Minibinder design against a dinitrogenase iron-molybdenum cofactor biosynthesis domain-containing protein

The target was a dinitrogenase iron-molybdenum cofactor biosynthesis domain-containing protein from Ignavibacteriota, possibly a single domain of it.

Target sequence: MLNKKSKKIKSVKIISSGRIAIPAMGKTLDAFVSDSLGRAPFIIIYDVETQKFESCENPGFTLKDGSGLKVSEIILENKATILLTREIGTKAYSVLMKEHIDIHLLNSGGTVNSAIKKFLTDQQ

Starting minibinder sequence: ESVLEFLESTFNDFMEAAKNAKSLKELRKIKEKAFEAFEKALEELEDSSSSSSSSSDSDSDDDFDALDYYFQKFMKYYQELRRQLR

The predicted pose of the binder on its target:
């Protein structure tokens, strides 16, 4: 057994905790992932450990400017540690990276649920 | 050199560096350097758009769109390479 504590666990790359933010077109995991981060009407927050989720309305989808910064605030306020999104601008990326959010870009659409499952499977 | 040409050259340079990375550690360092370059470009675009009405002010949104396009394209490629080296 490694006496380096959790070093062996980290090399297996198992995601067992954390809160995942996903921009979505609706309030449930069956909603489609939004093609935009800042203009998504909802942000889904999924807790990996409990497998429960919340939805947050994103008032920023109506903003002409600053929607990426507004959605970043929502993500941070909801204690997300991971963001799955199809799109992210440089400014929003900068803010979230400095707050240590793990950002993953999705290649395709699909439902929030399918994106979460694929992400968790790919981490193994 | 125009903003678009700078972004394209920067993107191509970092794409080539990432393609040649031989470890996850090298790839992560290249991503960090690429992000720093994109962040600097963003700062320069913000400075020029706030202080000047000259030199293609009507094209400034196109420059921000180009920045985000190349940034996202690089980050998606980086993610693919990271999966391959894992």
């Amino acid at each position: 057994m490694l006496n380096k504590k959790s070093k062996k666990i980290k090399s297996v790359k198992i995601i067992s905790s954390g809160r995942i933010a996903i921009p979505a077109m609706g309030k449930t995991l069956d909603a489609f992932v939004s093609d935009s981060l800042g203009r998504a009407p909802f942000i889904i927050i999924y807790d990996v450990e409990t497998q429960k989720f919340e939805s947050c309305e994103n008032p920023g989808f109506t903003l002409k400017d600053g929607s990426g910064l507004k959605v970043s605030e929502i993500i941070l306020e909801n204690k997300a540690t991971i963001l799955l999104t199809r799109e992210i601008g440089t400014k929003a990326y900068s803010v979230l990276m400095k707050e240590h959010i793990d950002i993953h870009l999705l290649n395709s659409g699909g439902t929030v649920n399918s994106a979460i499952k694929k992400f968790l499977t790919d981490q193994q | 050199e125009s903003v678009l040409e700078f972004l394209e050259s920067t993107f191509n340079d970092f794409m080539e560096a990432a393609k040649n990375a031989k470890s996850l550690k090298e790839l992560r360092k290249i991503k960090e350097k690429a992000f720093e370059a994109f962040e600097k470009a963003l700062e320069e675009l913000e400075d020029s758009s706030s202080s000047s009405s000259s030199s293609s002010d009507s094209d400034s949104d196109d420059d921000f769109d180009a920045l985000d396009y190349y940034f996202q394209k690089f980050m998606k490629y980086y993610q693919e390479l990271r999966r391959q080296l894992r």

All structures and binding outcomes described here were computed, and none was measured in an experiment.

The first design carried S49K, in the binder's second helix, and predicted binding was essentially unchanged from the start. Ser49 had no lasting contact with the target, whereas the longer, positively charged lysine formed a salt bridge with target Asp65. Binder Phe71 also gained packing against target Gly89, and binder Lys76 a hydrogen bond to the backbone of target Arg86. The extra contacts brought no clear benefit, so the starting sequence remained the working design.

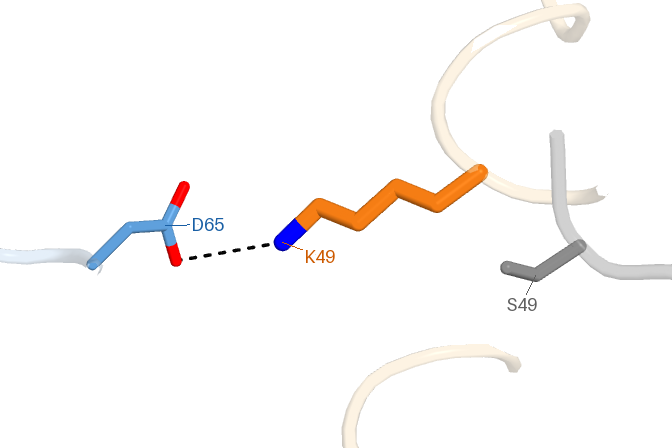
S49K beside target Asp65, with the old side chain in gray, the new one in orange and target residues in blue, as in all the close-ups. Each close-up shows one of several predicted models, with close polar atoms joined by dashes; only those that persist from model to model count as bonds in the text.

F71Y and R86K together made predicted binding weaker. Phe71, in the binder's third helix, had packed against target Tyr93, and the binder's C-terminal Arg86 had donated a hydrogen bond to the backbone of target Asp122. The variant could not be placed on the target with confidence. Tyrosine adds a hydroxyl that needs a partner when buried, and lysine has fewer hydrogen-bonding groups than arginine, but the loss could not be assigned to either change. Neither was kept.

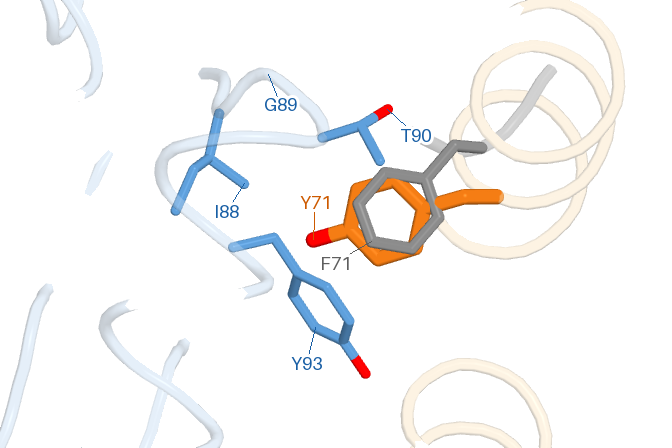
F71Y with target Ile88, Gly89, Thr90 and Tyr93.

The design with F71L and K76R, both in the third helix, was predicted to bind more tightly. Where Phe71 had packed on target Tyr93, leucine reached both Thr90 and Tyr93. Lys76 had rested against target Leu105. Arginine kept that contact and added hydrogen bonds to target Asn107 and to the backbone of target Arg86 and Leu106. Between the mutated positions, binder Met75 gained packing on target Ile88 and Ile103. Arginine's broad guanidinium group is well suited to bridging loop carbonyls, and the smaller leucine may have let the helix settle more snugly, though their shares of the gain were not separated. This became the working design.

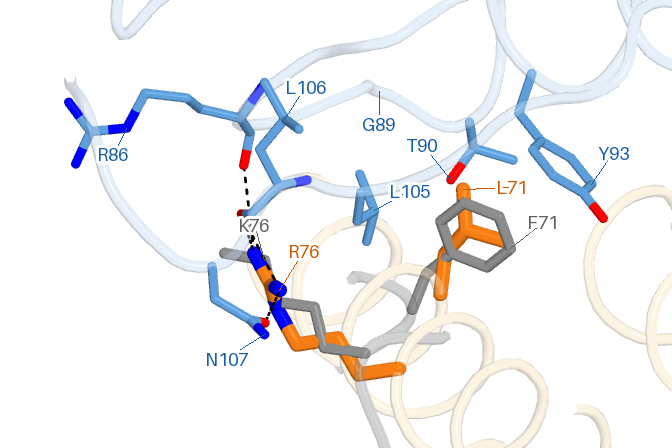
K76R and F71L with target Arg86, Gly89, Thr90, Tyr93, Leu105, Leu106 and Asn107.

Combining E39K with L71W left predicted binding about level with the working design. Glu39, in the second helix, had made a hydrogen bond to target Ser94 and a salt bridge with target Lys98. Lysine made neither and instead lay against target Tyr93. Trp71 traded leucine's packing on target Thr90 and Tyr93 for a hydrogen bond to the backbone of target Ile88. The binder as a whole docked differently, so the result said little about how either residue would fare in the original arrangement. The working design stayed as it was.

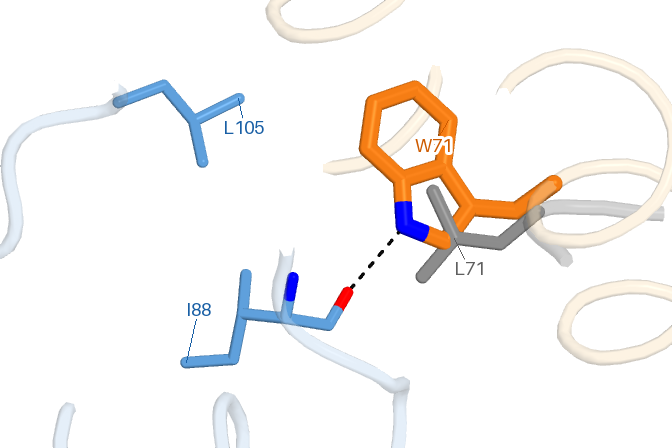
L71W with target Ile88 and Leu105, with the old binder laid onto the new pose.

E39A on its own was disfavored by the calculation. Alanine has neither the reach nor the carboxylate that had linked Glu39 to target Ser94 and Lys98, and the model no longer found a reliable placement for the binder. The glutamate therefore seemed to help anchor this binding mode, even though the preceding design had managed without it in another one. Glu39 was retained.

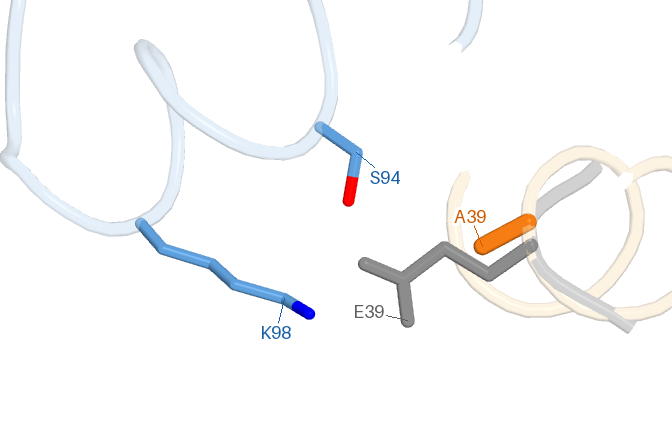
E39A with target Ser94 and Lys98, with the variant laid onto the earlier design's pose.

With E46R, further along the second helix, predicted binding was weaker. Glu46 had formed a salt bridge with target Lys91 in the starting design but only grazed it in the working design. Arginine brought a positive charge close to target Lys98, and the salt bridge between that lysine and binder Glu39 disappeared. Repulsion from the lysine-bearing target helix was the likely cause, a reminder that a residue with little direct contact can still matter through its charge. The mutation was dropped.

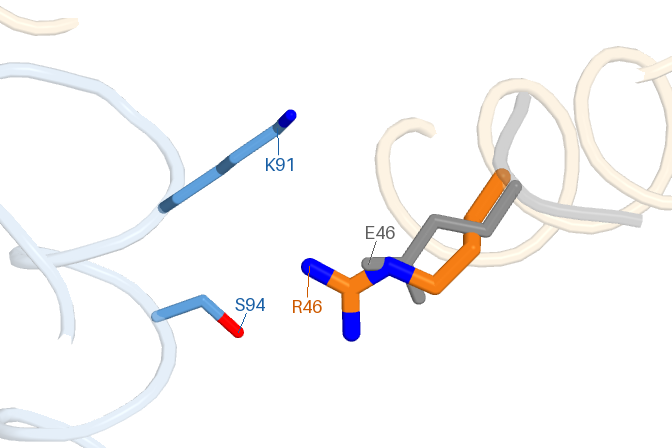
E46R with target Lys91 and Ser94, with the old binder laid onto the new pose.

The pair D68N and R86S was predicted to bind more weakly. Asp68, in the third helix, had packed on target Gly89 and hydrogen bonded to both the backbone and the side chain of target Thr90. Thr90 begins a helix, where exposed backbone NH groups suit a negatively charged acceptor, and neutral asparagine would be a poorer partner. Binder Arg86 had by then been only brushing target Asp122 and Gln123. That made D68N the more plausible cause, but it was not tested alone and the variant's docking was too uncertain to show new contacts. Both were discarded.

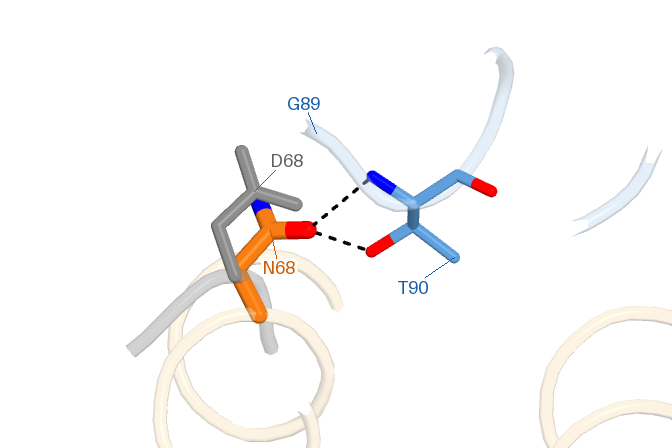
D68N with target Gly89 and Thr90.

F35D, in the second helix, made predicted binding much stronger. Phe35 had packed against target Tyr93 and Ser94. Aspartate still touched Tyr93 and also formed a hydrogen bond with it, and binder Lys31, one turn away, gained a hydrogen bond to the same tyrosine. A tyrosine offers a polar hydroxyl as well as a ring, and the small carboxylate appeared to satisfy that hydroxyl while leaving room for the lysine to approach. The negative charge may also have suited the lysines on this target helix. The working design now carried F35D, F71L and K76R.

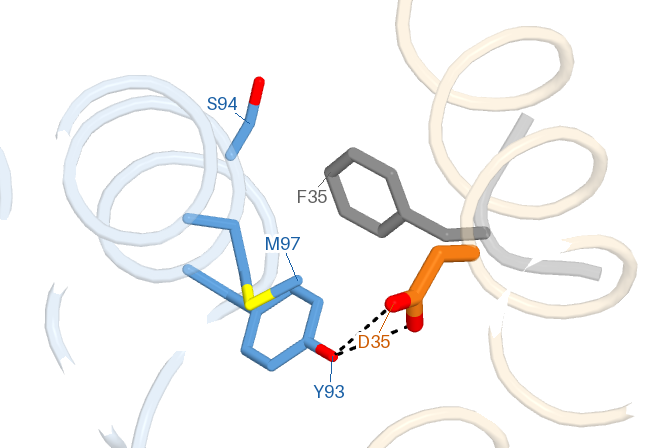
F35D with target Tyr93, Ser94 and Met97.

L67Q was strongly disfavored by the calculation. Leu67, in the third helix, had packed on target Thr90, while the more polar glutamine hardly reached it. The loss spread to other binder residues: Leu42 came off target Lys91, Asp68 lost its hydrogen bond to the Thr90 side chain, and Gln72 lost its bond to the backbone of target Ile88. The leucine's nonpolar contact probably held this end of the interface in register for the polar contacts around it. Leu67 stayed.

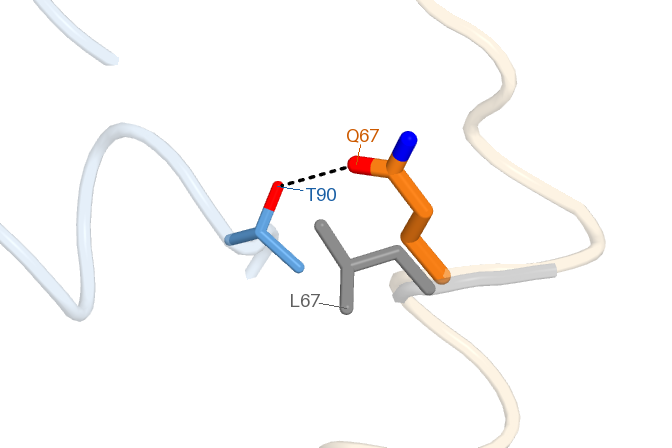
L67Q with target Thr90.

Predicted binding was also much weaker with Q72Y. Gln72, in the third helix, had lain against target Glu87, Ile88 and Leu105 and hydrogen bonded to the Ile88 backbone. Tyrosine kept only the Leu105 contact. In addition, binder Asp68 lost its packing on target Gly89, and binder Arg76 its hydrogen bond to the backbone of target Arg86. The rigid ring seemed too bulky to sit along this target loop as the slender amide had, and the mutation was not kept.

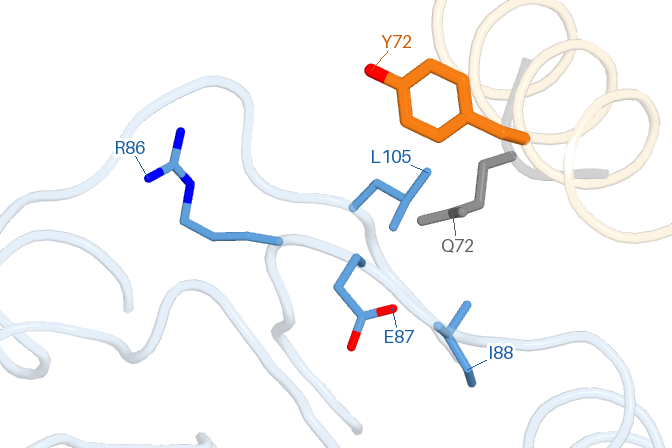
Q72Y with target Arg86, Glu87, Ile88 and Leu105.

The L71A design was predicted to bind far more weakly. Leu71 had packed on both target Thr90 and Tyr93, but alanine lost Tyr93 and made only glancing contact with Thr90. Removing most of the side chain presumably left a gap in the middle of the interface. Since leucine had earlier replaced the larger phenylalanine, this suggested a limit to how small the residue could be. The working design kept Leu71.

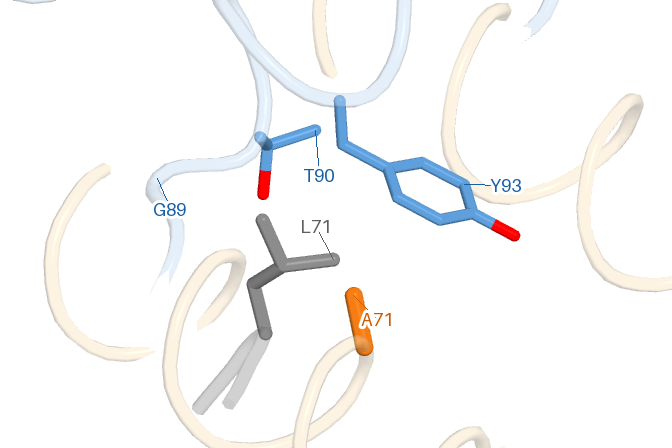
L71A with target Gly89, Thr90 and Tyr93.

M75I, one turn further along the third helix, made no appreciable difference to predicted binding. Met75 had packed against target Ile88, Tyr93, Ile103 and Leu105. The shorter, branched isoleucine reached only Tyr93 and Leu105. Methionine's extra reach thus appeared dispensable as long as a nonpolar side chain covered those residues. With nothing gained, the mutation was not adopted.

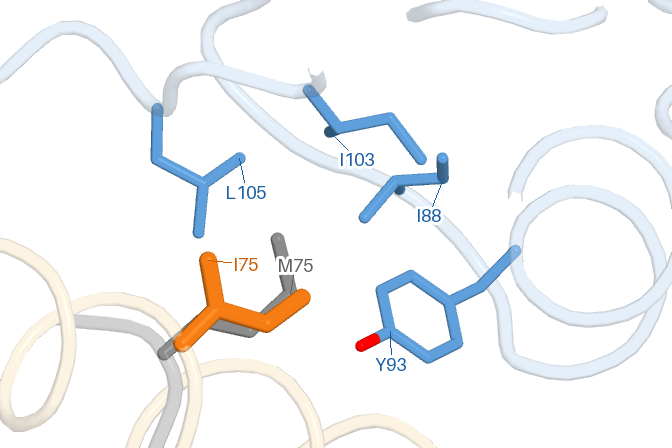
M75I with target Ile88, Tyr93, Ile103 and Leu105.

For K31T with D68T, predicted binding was much weaker. Lys31 had supplied a hydrogen bond to target Tyr93, and Asp68 had engaged target Gly89 and Thr90. Threonine is far shorter than lysine and lacks aspartate's charge, so both sets of interactions were at risk. No dependable model of the complex emerged, and the effects could not be separated, although the result agreed with the earlier design that had replaced Asp68. Both mutations were set aside.

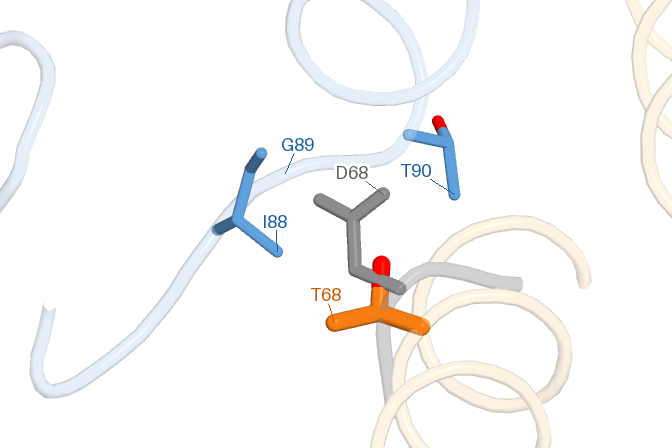
D68T with target Ile88, Gly89 and Thr90.

F74V and M75V, neighbors in the third helix, were together favored by the calculation. Position 74 made no persistent contact with the target as either phenylalanine or valine. Val75 packed on target Tyr93 and Leu105 and gave up methionine's contacts with Ile88 and Ile103, just as isoleucine had. The contacts did not explain the improvement. A change in packing within the binder was one possibility, but neither mutation was tested alone. Both joined the working design.

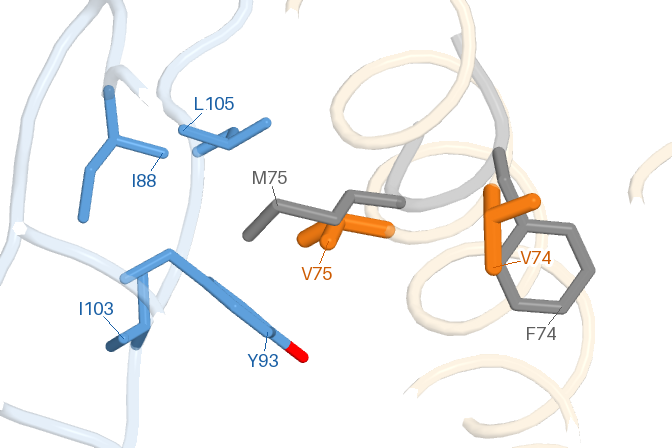
M75V and F74V with target Ile88, Tyr93, Ile103 and Leu105.

A design with D35F and Q72N was predicted to bind more weakly than this new working design. The restored Phe35 packed on target Tyr93, Ser94 and Met97, but the hydrogen bonds to Tyr93 from binder positions 35 and 31 were gone. Asn72 kept its contacts with target Glu87 and Ile88, including the backbone hydrogen bond, but fell short of Leu105. Binder Glu46 regained a salt bridge with target Lys91. The wider packing and the salt bridge apparently did not make up for the losses, to which either mutation could have contributed. Neither was carried forward.

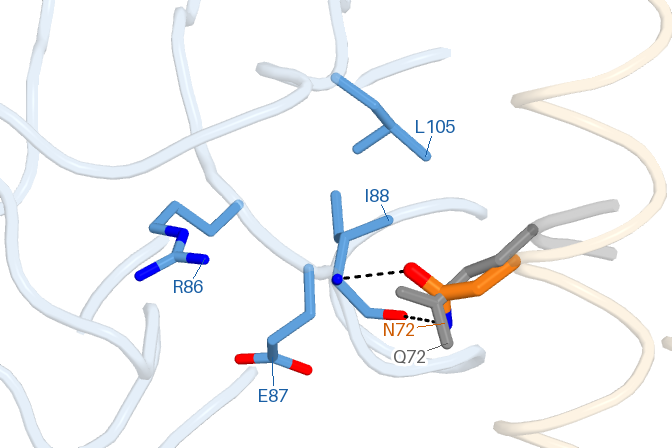
Q72N with target Arg86, Glu87, Ile88 and Leu105.

Pairing D35F with E46D likewise gave weaker predicted binding. Phe35 packed on target Tyr93 and Ser94, and the hydrogen bonds to Tyr93 from Asp35 and Lys31 were again lost. Asp46 formed a salt bridge with target Lys91, which Glu46 had scarcely touched. Because F35D alone had been so favorable, its reversal was the likelier cause, and the result was consistent with polar contacts to Tyr93 mattering more than this salt bridge. The working design was unchanged.

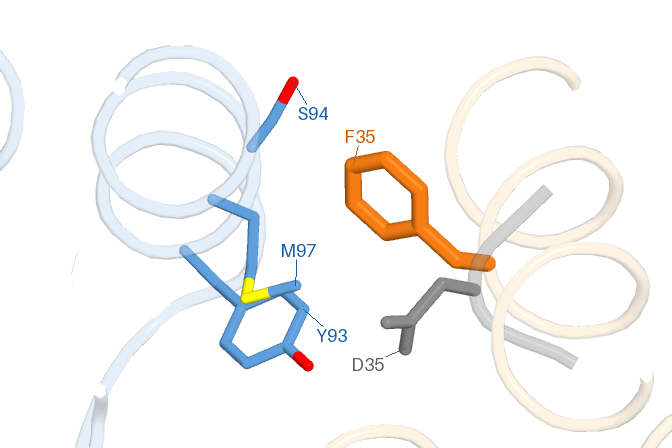
D35F with target Tyr93, Ser94 and Met97.

D57R combined with L67N was heavily disfavored by the calculation. Position 57, in the binder's serine- and aspartate-rich loop, had no stable target contact before or after. Asn67 barely reached target Thr90, where leucine had packed, and the binder shifted on the target. This resembled L67Q and again suggested that a polar amide could not stand in for leucine, though an effect of the charge reversal in the loop was not excluded. Neither mutation was kept.

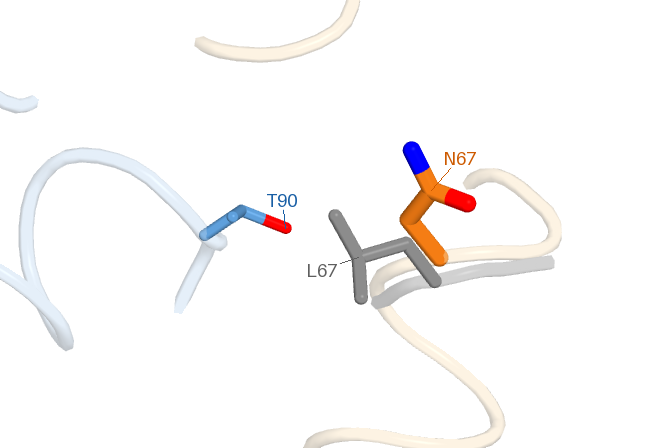
L67N with target Thr90.

With Q72N and Q84L, predicted binding was far weaker. Gln72 had contacted target Glu87, Ile88 and Leu105, while Gln84, near the end of the third helix, had made no regular contact. The variant's position on the target could not be modelled reliably. Asparagine may have been too short, but it had kept the backbone hydrogen bond to Ile88 when paired with D35F, so the earlier contacts did not account for a loss this large. Both glutamines stayed.

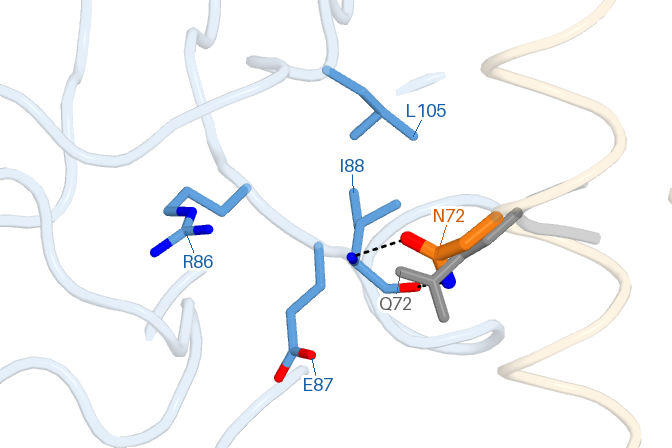
Q72N with target Arg86, Glu87, Ile88 and Leu105.

S49K, tried again on the current working design, left predicted binding about the same. Neither serine nor lysine held a contact with the target, and the earlier salt bridge with target Asp65 did not reappear. Position 49 seemed peripheral in both backgrounds, and serine was retained.

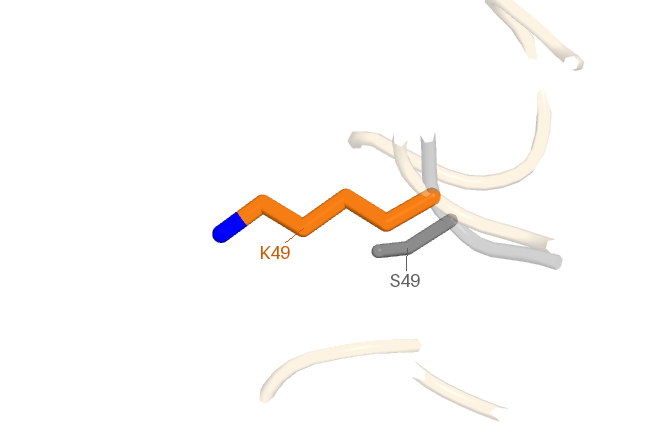
S49K, with no target residue close enough to be drawn.

The best design overall carried F35D, F71L, F74V, M75V and K76R. It was predicted to bind much more tightly than the starting design, and its interface was modelled with confidence.

Final minibinder sequence: ESVLEFLESTFNDFMEAAKNAKSLKELRKIKEKADEAFEKALEELEDSSSSSSSSSDSDSDDDFDALDYYLQKVVRYYQELRRQLR

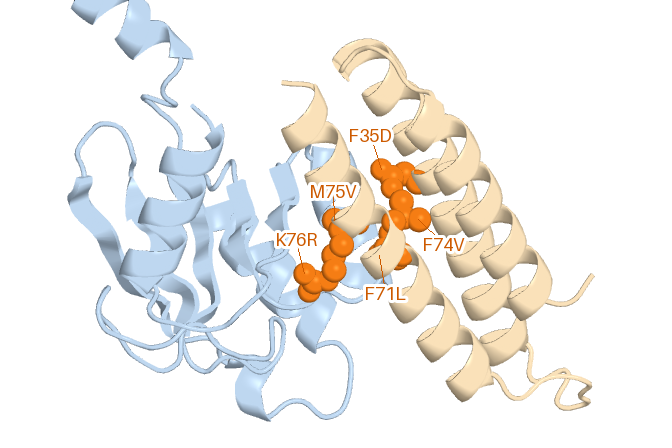
The whole final complex, with the target in pale blue, the binder in pale orange and the side chains that differ from the start as orange spheres.

Taken together, the predictions favored a binder that met target Tyr93 with both polar and nonpolar groups. On the second helix, that meant Asp35 and Lys31 as hydrogen-bonding partners, with Glu39 reaching target Ser94 and Lys98 and Leu42 packing on Thr90 and Lys91. On the third helix, it meant leucines at 67 and 71 against target Thr90, Leu71 also touching Tyr93, and an aliphatic residue at 75 covering Tyr93 and Leu105. Valine sufficed there, in the company of Val74. The preferred polar residues on this helix bonded to the target's backbone: Asp68 at Thr90, Gln72 at Ile88, and Arg76 at Arg86 and Leu106. Gln79, which was never varied, did the same at Leu105.

The calculations argued against phenylalanine at binder position 35, alanine at 39 or 71, a positive charge at 46, a polar amide at 67 and a bulky ring at 72. Designs that replaced Asp68 or shortened Gln72 were also disfavored, though always alongside another mutation. A lysine at peripheral position 49 offered no predicted advantage, even when it formed a salt bridge.